# Nanobody variants against a betaproteobacterial ATP-binding protein

Target, an ATP-binding protein from Betaproteobacteria: MKHLLKLSAAAIVAMALTACGTPDIKTSSADFIKVNNGILTSSYGKTIYTFDKDQAGSGKSECVSTCANNWPPVYVEPGIMLSGDFSSIARNDGQKQLTYKGKPLYFFVKDKNPGDKTGDNVNNVWHVVTP

Starting nanobody: EVQLVESGGGLVQPGGSLRLSCAASGFTFSNYAMSWVRQAPGKGLEWIGRIGLLGDTHYNPSLKSLVTISRDNSKNTLYLQMNSLRAEDTATYYCAKEPVRGIRLPGDLDGLDYWGQGTTVTVSS

Here is the predicted structure of the unmutated complex.
Amino acid sequence: MKHLLKLSAAAIVAMALTACGTPDIKTSSADFIKVNNGILTSSYGKTIYTFDKDQAGSGKSECVSTCANNWPPVYVEPGIMLSGDFSSIARNDGQKQLTYKGKPLYFFVKDKNPGDKTGDNVNNVWHVVTP
Amino acid sequence: EVQLVESGGGLVQPGGSLRLSCAASGFTFSNYAMSWVRQAPGKGLEWIGRIGLLGDTHYNPSLKSLVTISRDNSKNTLYLQMNSLRAEDTATYYCAKEPVRGIRLPGDLDGLDYWGQGTTVTVSS
Repeated sequence: MKHLLKLSAAAIVAMALTACGTPDIKTSSADFIKVNNGILTSSYGKTIYTFDKDQAGSGKSECVSTCANNWPPVYVEPGIMLSGDFSSIARNDGQKQLTYKGKPLYFFVKDKNPGDKTGDNVNNVWHVVTP
Repeated sequence: EVQLVESGGGLVQPGGSLRLSCAASGFTFSNYAMSWVRQAPGKGLEWIGRIGLLGDTHYNPSLKSLVTISRDNSKNTLYLQMNSLRAEDTATYYCAKEPVRGIRLPGDLDGLDYWGQGTTVTVSS
């Protein structure tokens, strides 16, 4: 760590390790999640998925490395407070991934337009989220 | 109405530096991550980078040595500092608002909901 961490906003690794000192920013789920046609999406319409290898509540994502390149985690901005059915887990690189009822959430890189759900049932292990 | 107005473009010599500004209004600026995007003449859009709610930045790996993004929430202003400019950096530069508060986009153009009109940078002898 250099200096007094005046660059805390730019100190990516340090932010992951010292989150308790960051400002708490309250959110509503409607700020980042909505239900479109019975499934969860981001508030801008991007479909969200779960992965069957992830065990709800385990605190771990089984989708790492190449898997995460195709199924990017839904990352939580630093300093965000979550409530209700939403929480987060720390990935191995220290980034926080959004969870819904304890299951880690993902996007799919082949969904190009709002409302696309081309990731549903891929390999029978990727599913849209029906709240 | 969400409005984003870029300024600071113009003619600059190769090797020069330029700072672009984006004045934001119509939303709570400090609650949203912001992006810079550029489009060279006759080319597609190229994402430059983003800055999050706490000032954390993420850059296109091909551009990260050339640019620095910052924000001043007290002035509702986003900045792009560009250094060591080359002819291939000639483009229209846009600021854009990310649509969600609290989650991070996958790091590309997907989901940017409001865009400015752009400011043109010409790098030429």

The site consists mostly of loops. The target offers nonpolar surface at Phe32, Tyr44, Phe107 and the stretch from Pro72 to Pro78, with charges at Asp31, Lys46 and Glu77. The nanobody meets it through CDR2 and CDR3.

Numbering is sequential along each chain, without an antibody scheme, and every swap is in the nanobody. All structures and effects here come from a prediction model, and nothing has been measured.

## 1. G55F

G55F, in CDR2, is inferior to the start by the score. Binder Gly55 has no stable contact with the target, yet with phenylalanine the complex cannot be modelled confidently. Lost contacts cannot explain this, though the loop may need glycine's backbone freedom. Gly55 stays.

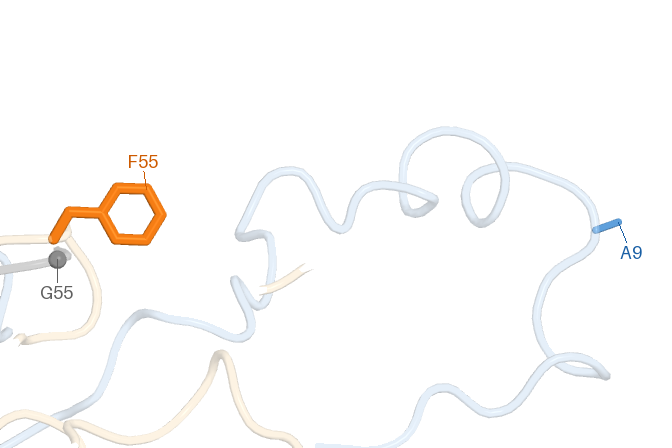
G55F with target Ala9, showing the old side chain in gray, the new one in orange and the target in blue. Here and below, any dashes link polar atoms that lie close in one sampled model; the text goes by what most predictions agree on, which may be fewer bonds.

## 2. D110E

D110E, in CDR3, is predicted to boost binding. Binder Asp110 forms a salt bridge with target Lys46. Glutamate keeps the bridge and also lies against the lysine, as binder Pro106 now does. The extra methylene probably allows a closer fit with the same charge. This becomes the best design so far.

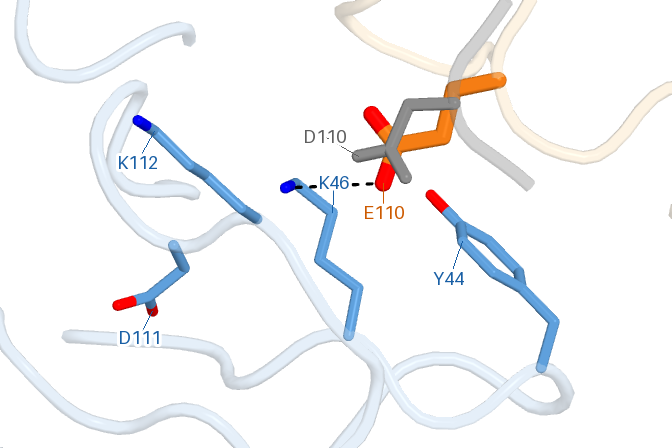
D110E with target Tyr44, Lys46, Asp111 and Lys112.

## 3. I103Y

By the score, the CDR3 swap I103Y is far inferior, and it is dropped. Binder Ile103 nestles against target Phe32 and Val74, whereas the tyrosine variant has no reliable placement. A longer ring with a polar tip may not fit this hydrophobic patch.

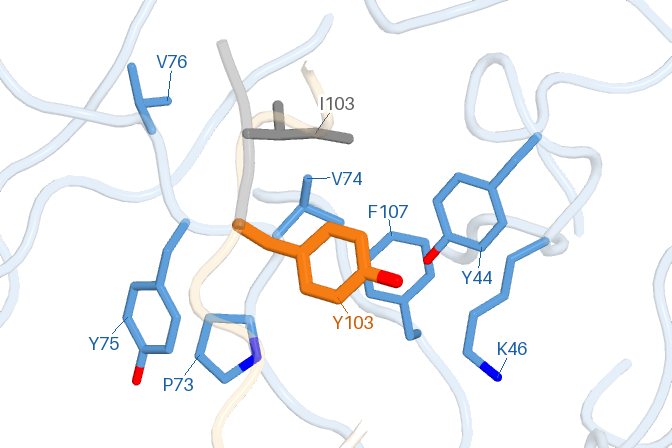
I103Y overlaid on the earlier pose, with target Tyr44, Val74, Tyr75 and Phe107.

## 4. R50N

R50N, in CDR2, is predicted to diminish binding sharply. Binder Arg50 makes a salt bridge with target Glu77, which short, neutral asparagine cannot reproduce, and the docking becomes uncertain. Binder Asp56 and Glu98 also lie near that glutamate, so arginine may be offsetting a cluster of negative charges. Arg50 is kept.

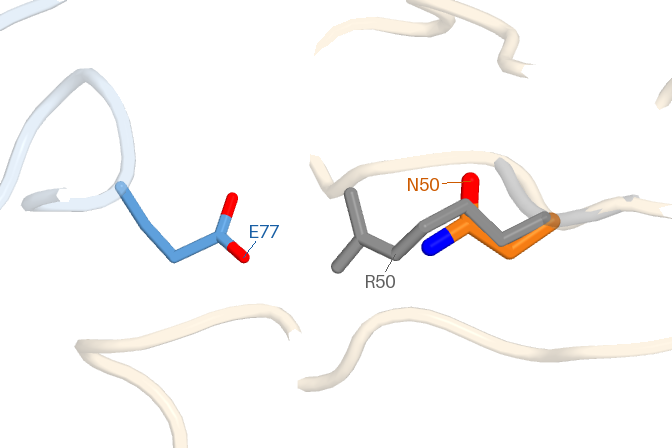
R50N overlaid on the earlier pose, with target Glu77.

## 5. G102Y

The CDR3 variant G102Y scores as far inferior and is set aside. Binder Gly102 hydrogen-bonds to target Glu77, backbone to backbone. With tyrosine, no dependable complex emerges, possibly because such a close main-chain approach leaves little room for a side chain.

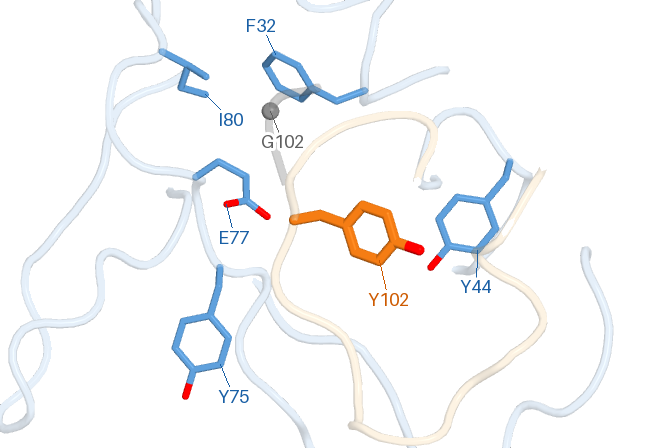
G102Y overlaid on the earlier pose, with target Phe32, Tyr75 and Glu77.

## 6. R104Y, L105Y and E110V

Together, the CDR3 swaps R104Y, L105Y and E110V are superior by the score. Like the arginine before it, binder Tyr104 rests on target Tyr75, bonds to its backbone and hydrogen-bonds to target Gln95. It also extends the packing to target Val76 and Glu77.

Binder position 105 moves from target Tyr44 to Lys46, Pro72 and Phe107, while binder Pro106 leaves those three for target Tyr75. Binder Val110 gives up the salt bridge and touches target Tyr44, Lys112 and Pro114. New hydrogen bonds join binder His58 to target Gln95 and binder Asp108 to target Tyr44.

This variant alone cannot apportion the credit, and all three swaps carry forward.

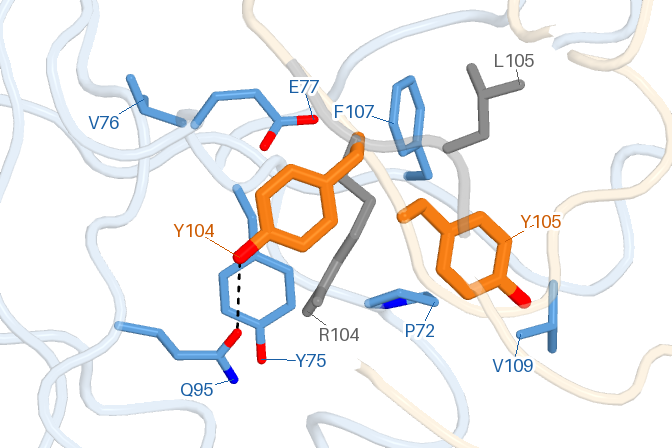
R104Y and L105Y with target Pro72, Tyr75, Val76, Glu77, Gln95 and Phe107.

## 7. G52Y

G52Y, in CDR2, is predicted to diminish binding greatly. Binder Gly52 only grazes target Glu77. Tyrosine reaches target Pro78, but binder Leu54 loses that same proline. Binder Val100 also leaves target Tyr44, although binder Ile103 gains target Ser42. The ring seems to displace established packing, and Gly52 remains.

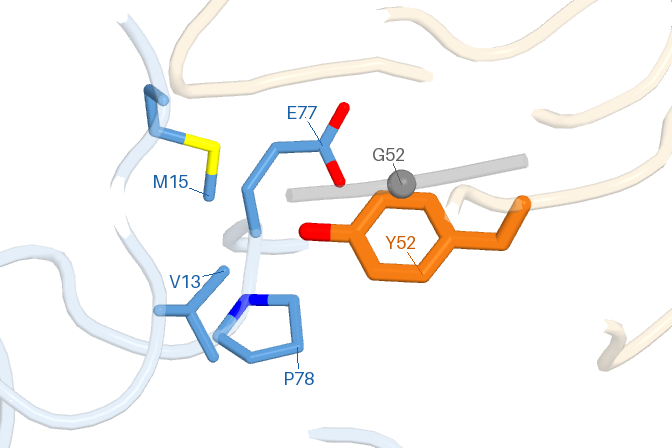
G52Y with target Val13, Met15, Glu77 and Pro78.

## 8. Y104W

Y104W gives a far inferior score. Tryptophan preserves the backbone bond to target Tyr75 but loses target Val76 and the hydrogen bond to target Gln95. Despite gains elsewhere, binder Val100 comes off target Phe32 and Tyr44, and binder Arg101 loses its bond to the target Lys26 backbone. The larger ring, which lacks a hydroxyl, appears to unsettle CDR3. Tyr104 stays.

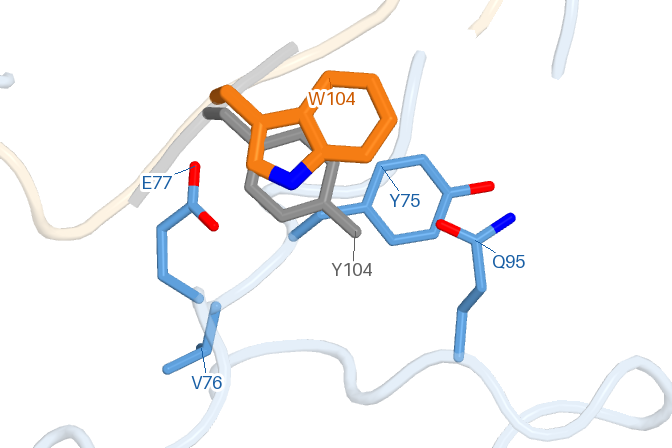
Y104W with target Tyr75, Val76, Glu77 and Gln95.

## 9. Y105L

Predicted binding is essentially unchanged by Y105L. Leucine touches the same target residues as tyrosine: Lys46, Pro72 and Phe107. Hydrophobic bulk therefore seems sufficient here, with or without a ring. The best design so far retains Tyr105.

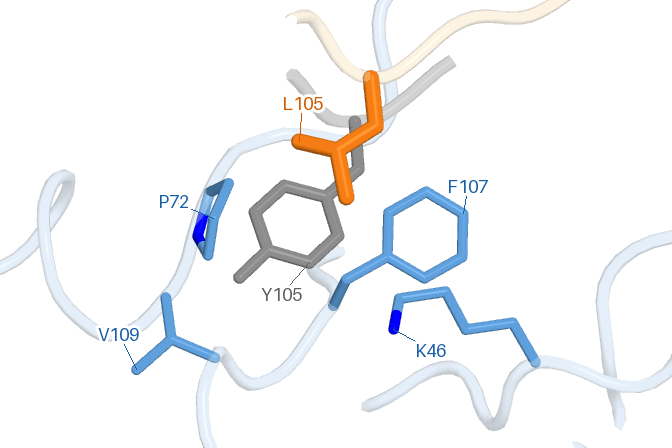
Y105L with target Lys46, Pro72, Phe107 and Val109.

## 10. G102V, I103T and V110F

Combining G102V, I103T and V110F in CDR3 is far inferior by the score, and none is kept. The model finds no convincing arrangement of the complex. Binder Val102 may crowd the backbone bond to target Glu77, Thr103 may be too small and polar for target Phe32 and Val74, and Phe110 may be too bulky beside target Tyr44. Their effects cannot be separated.

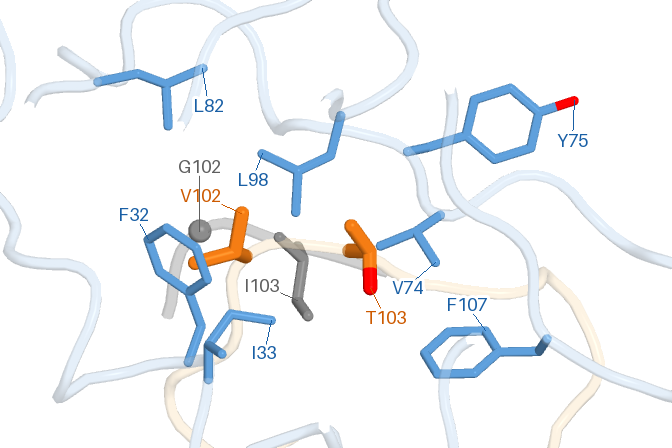
G102V and I103T overlaid on the earlier pose, with target Phe32, Val74 and Tyr75.

## 11. V110E

V110E is predicted to boost binding strongly, giving a new best design so far. Binder Val110 lies against target Tyr44, Lys112 and Pro114, whereas glutamate merely brushes Lys112 and does not recover its earlier salt bridge. Binder Asp108 also loses some packing against target Lys46.

The contacts do not explain the gain. One possibility is that an acidic side chain suits a partly exposed spot near lysines. The result also suggests that variant 6 improves in spite of its valine.

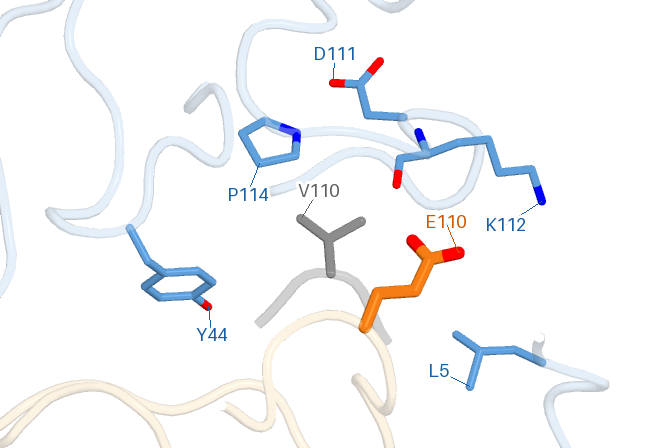
V110E with target Tyr44, Asp111, Lys112 and Pro114.

## 12. D108T

With D108T in CDR3, the design is far inferior by the score. Binder Asp108 hydrogen-bonds to target Tyr44 and forms a salt bridge with target Lys46. Neutral threonine holds no lasting contact, the nanobody shifts, and binder Glu110 now meets that lysine. The carboxylate probably anchors this end of the loop, and Asp108 is retained.

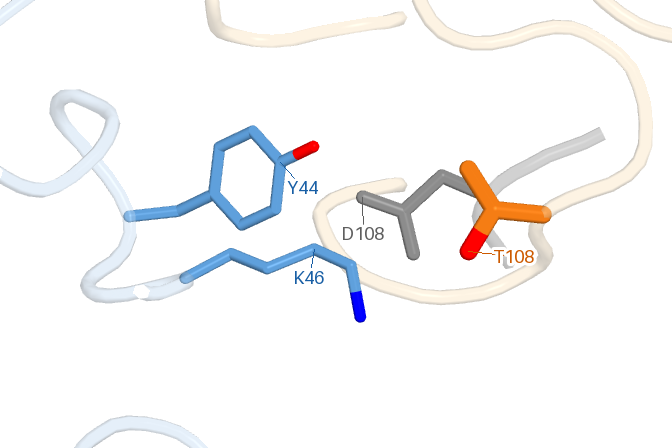
D108T with target Tyr44 and Lys46.

## 13. Y104R

Y104R is predicted to diminish binding severely. Binder Tyr104 spans target Tyr75, Val76 and Glu77 and bonds to target Gln95, while the arginine variant cannot be placed with confidence. Arginine does make contacts here in the starting design, so the preference for tyrosine probably depends on the surrounding loop. Tyr104 stays.

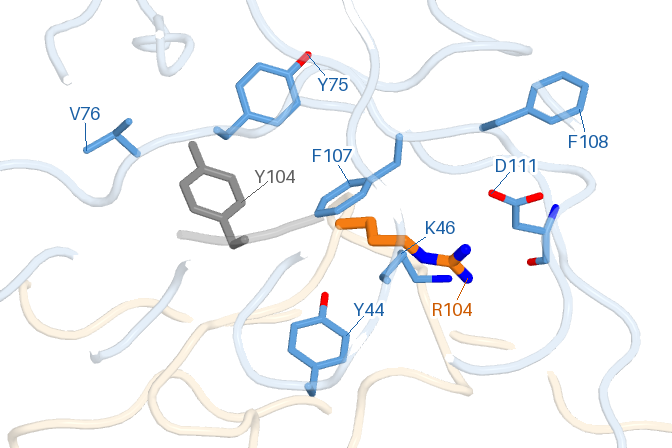
Y104R overlaid on the earlier pose, with target Tyr44, Lys46, Tyr75 and Val76.

## 14. T57L

T57L, in CDR2, leaves the score about level. Neither threonine nor leucine engages the target consistently, so the added hydrophobic surface presumably has no partner. The swap is not carried forward.

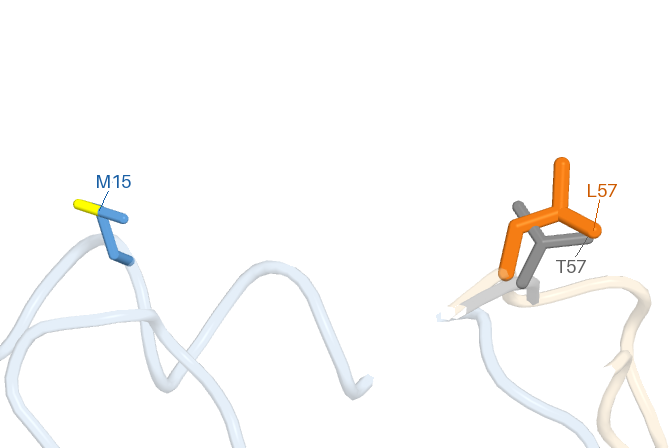
T57L with target Met15.

## 15. A33G

The CDR1 swap A33G is superior by the score and is kept. Both alanine and glycine make only glancing contact with target Glu77, but binder Leu53 gains a backbone hydrogen bond to that residue. Removing the methyl group may let CDR2 settle closer.

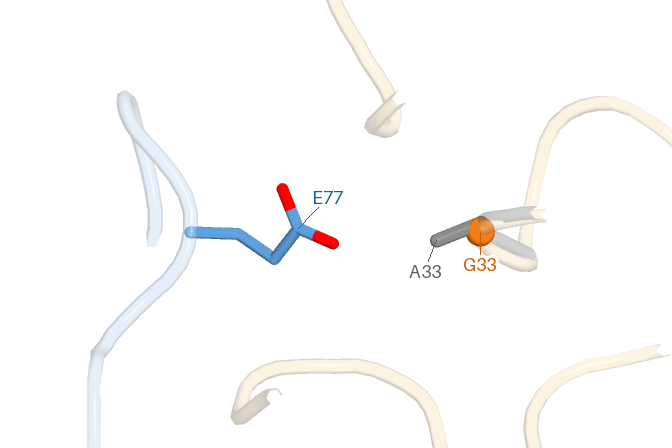
A33G with target Glu77.

## The final design and what the target wants

Best design overall: EVQLVESGGGLVQPGGSLRLSCAASGFTFSNYGMSWVRQAPGKGLEWIGRIGLLGDTHYNPSLKSLVTISRDNSKNTLYLQMNSLRAEDTATYYCAKEPVRGIYYPGDLEGLDYWGQGTTVTVSS

It differs from the start by A33G, R104Y, L105Y and D110E. It is far superior by the score, and its interface is predicted with confidence.

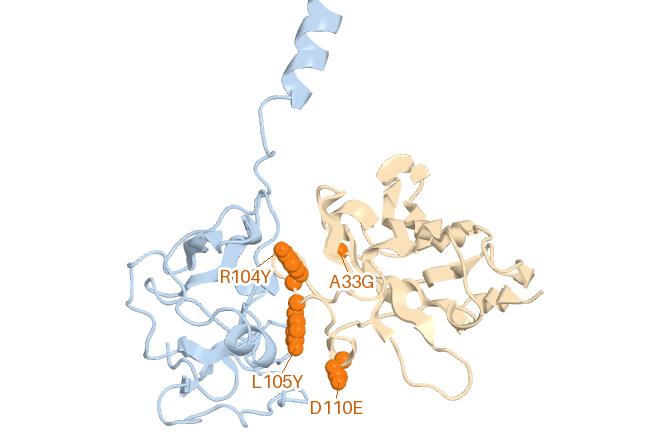
The final complex, with the target in pale blue, the binder in pale orange and side chains that differ from the start as orange spheres.

The predictions favor a CDR3 that pairs its backbone with target Tyr75 and Glu77. Within that loop they favor glycine at 102, isoleucine at 103 against target Phe32 and Val74, and tyrosine at 104 for both packing and hydrogen bonding. Position 105 accepts tyrosine or leucine.

The favored charges are binder Arg50 opposite target Glu77 and binder Asp108 opposite target Lys46. At binder position 110, glutamate is preferred to aspartate or valine, although it ends with little direct contact.

The predictions also favor glycine at binder positions 33, 52 and 55. They argue against adding bulk at these glycines, enlarging the side chains at 103 or 104, and neutralizing the binder's side of either salt bridge.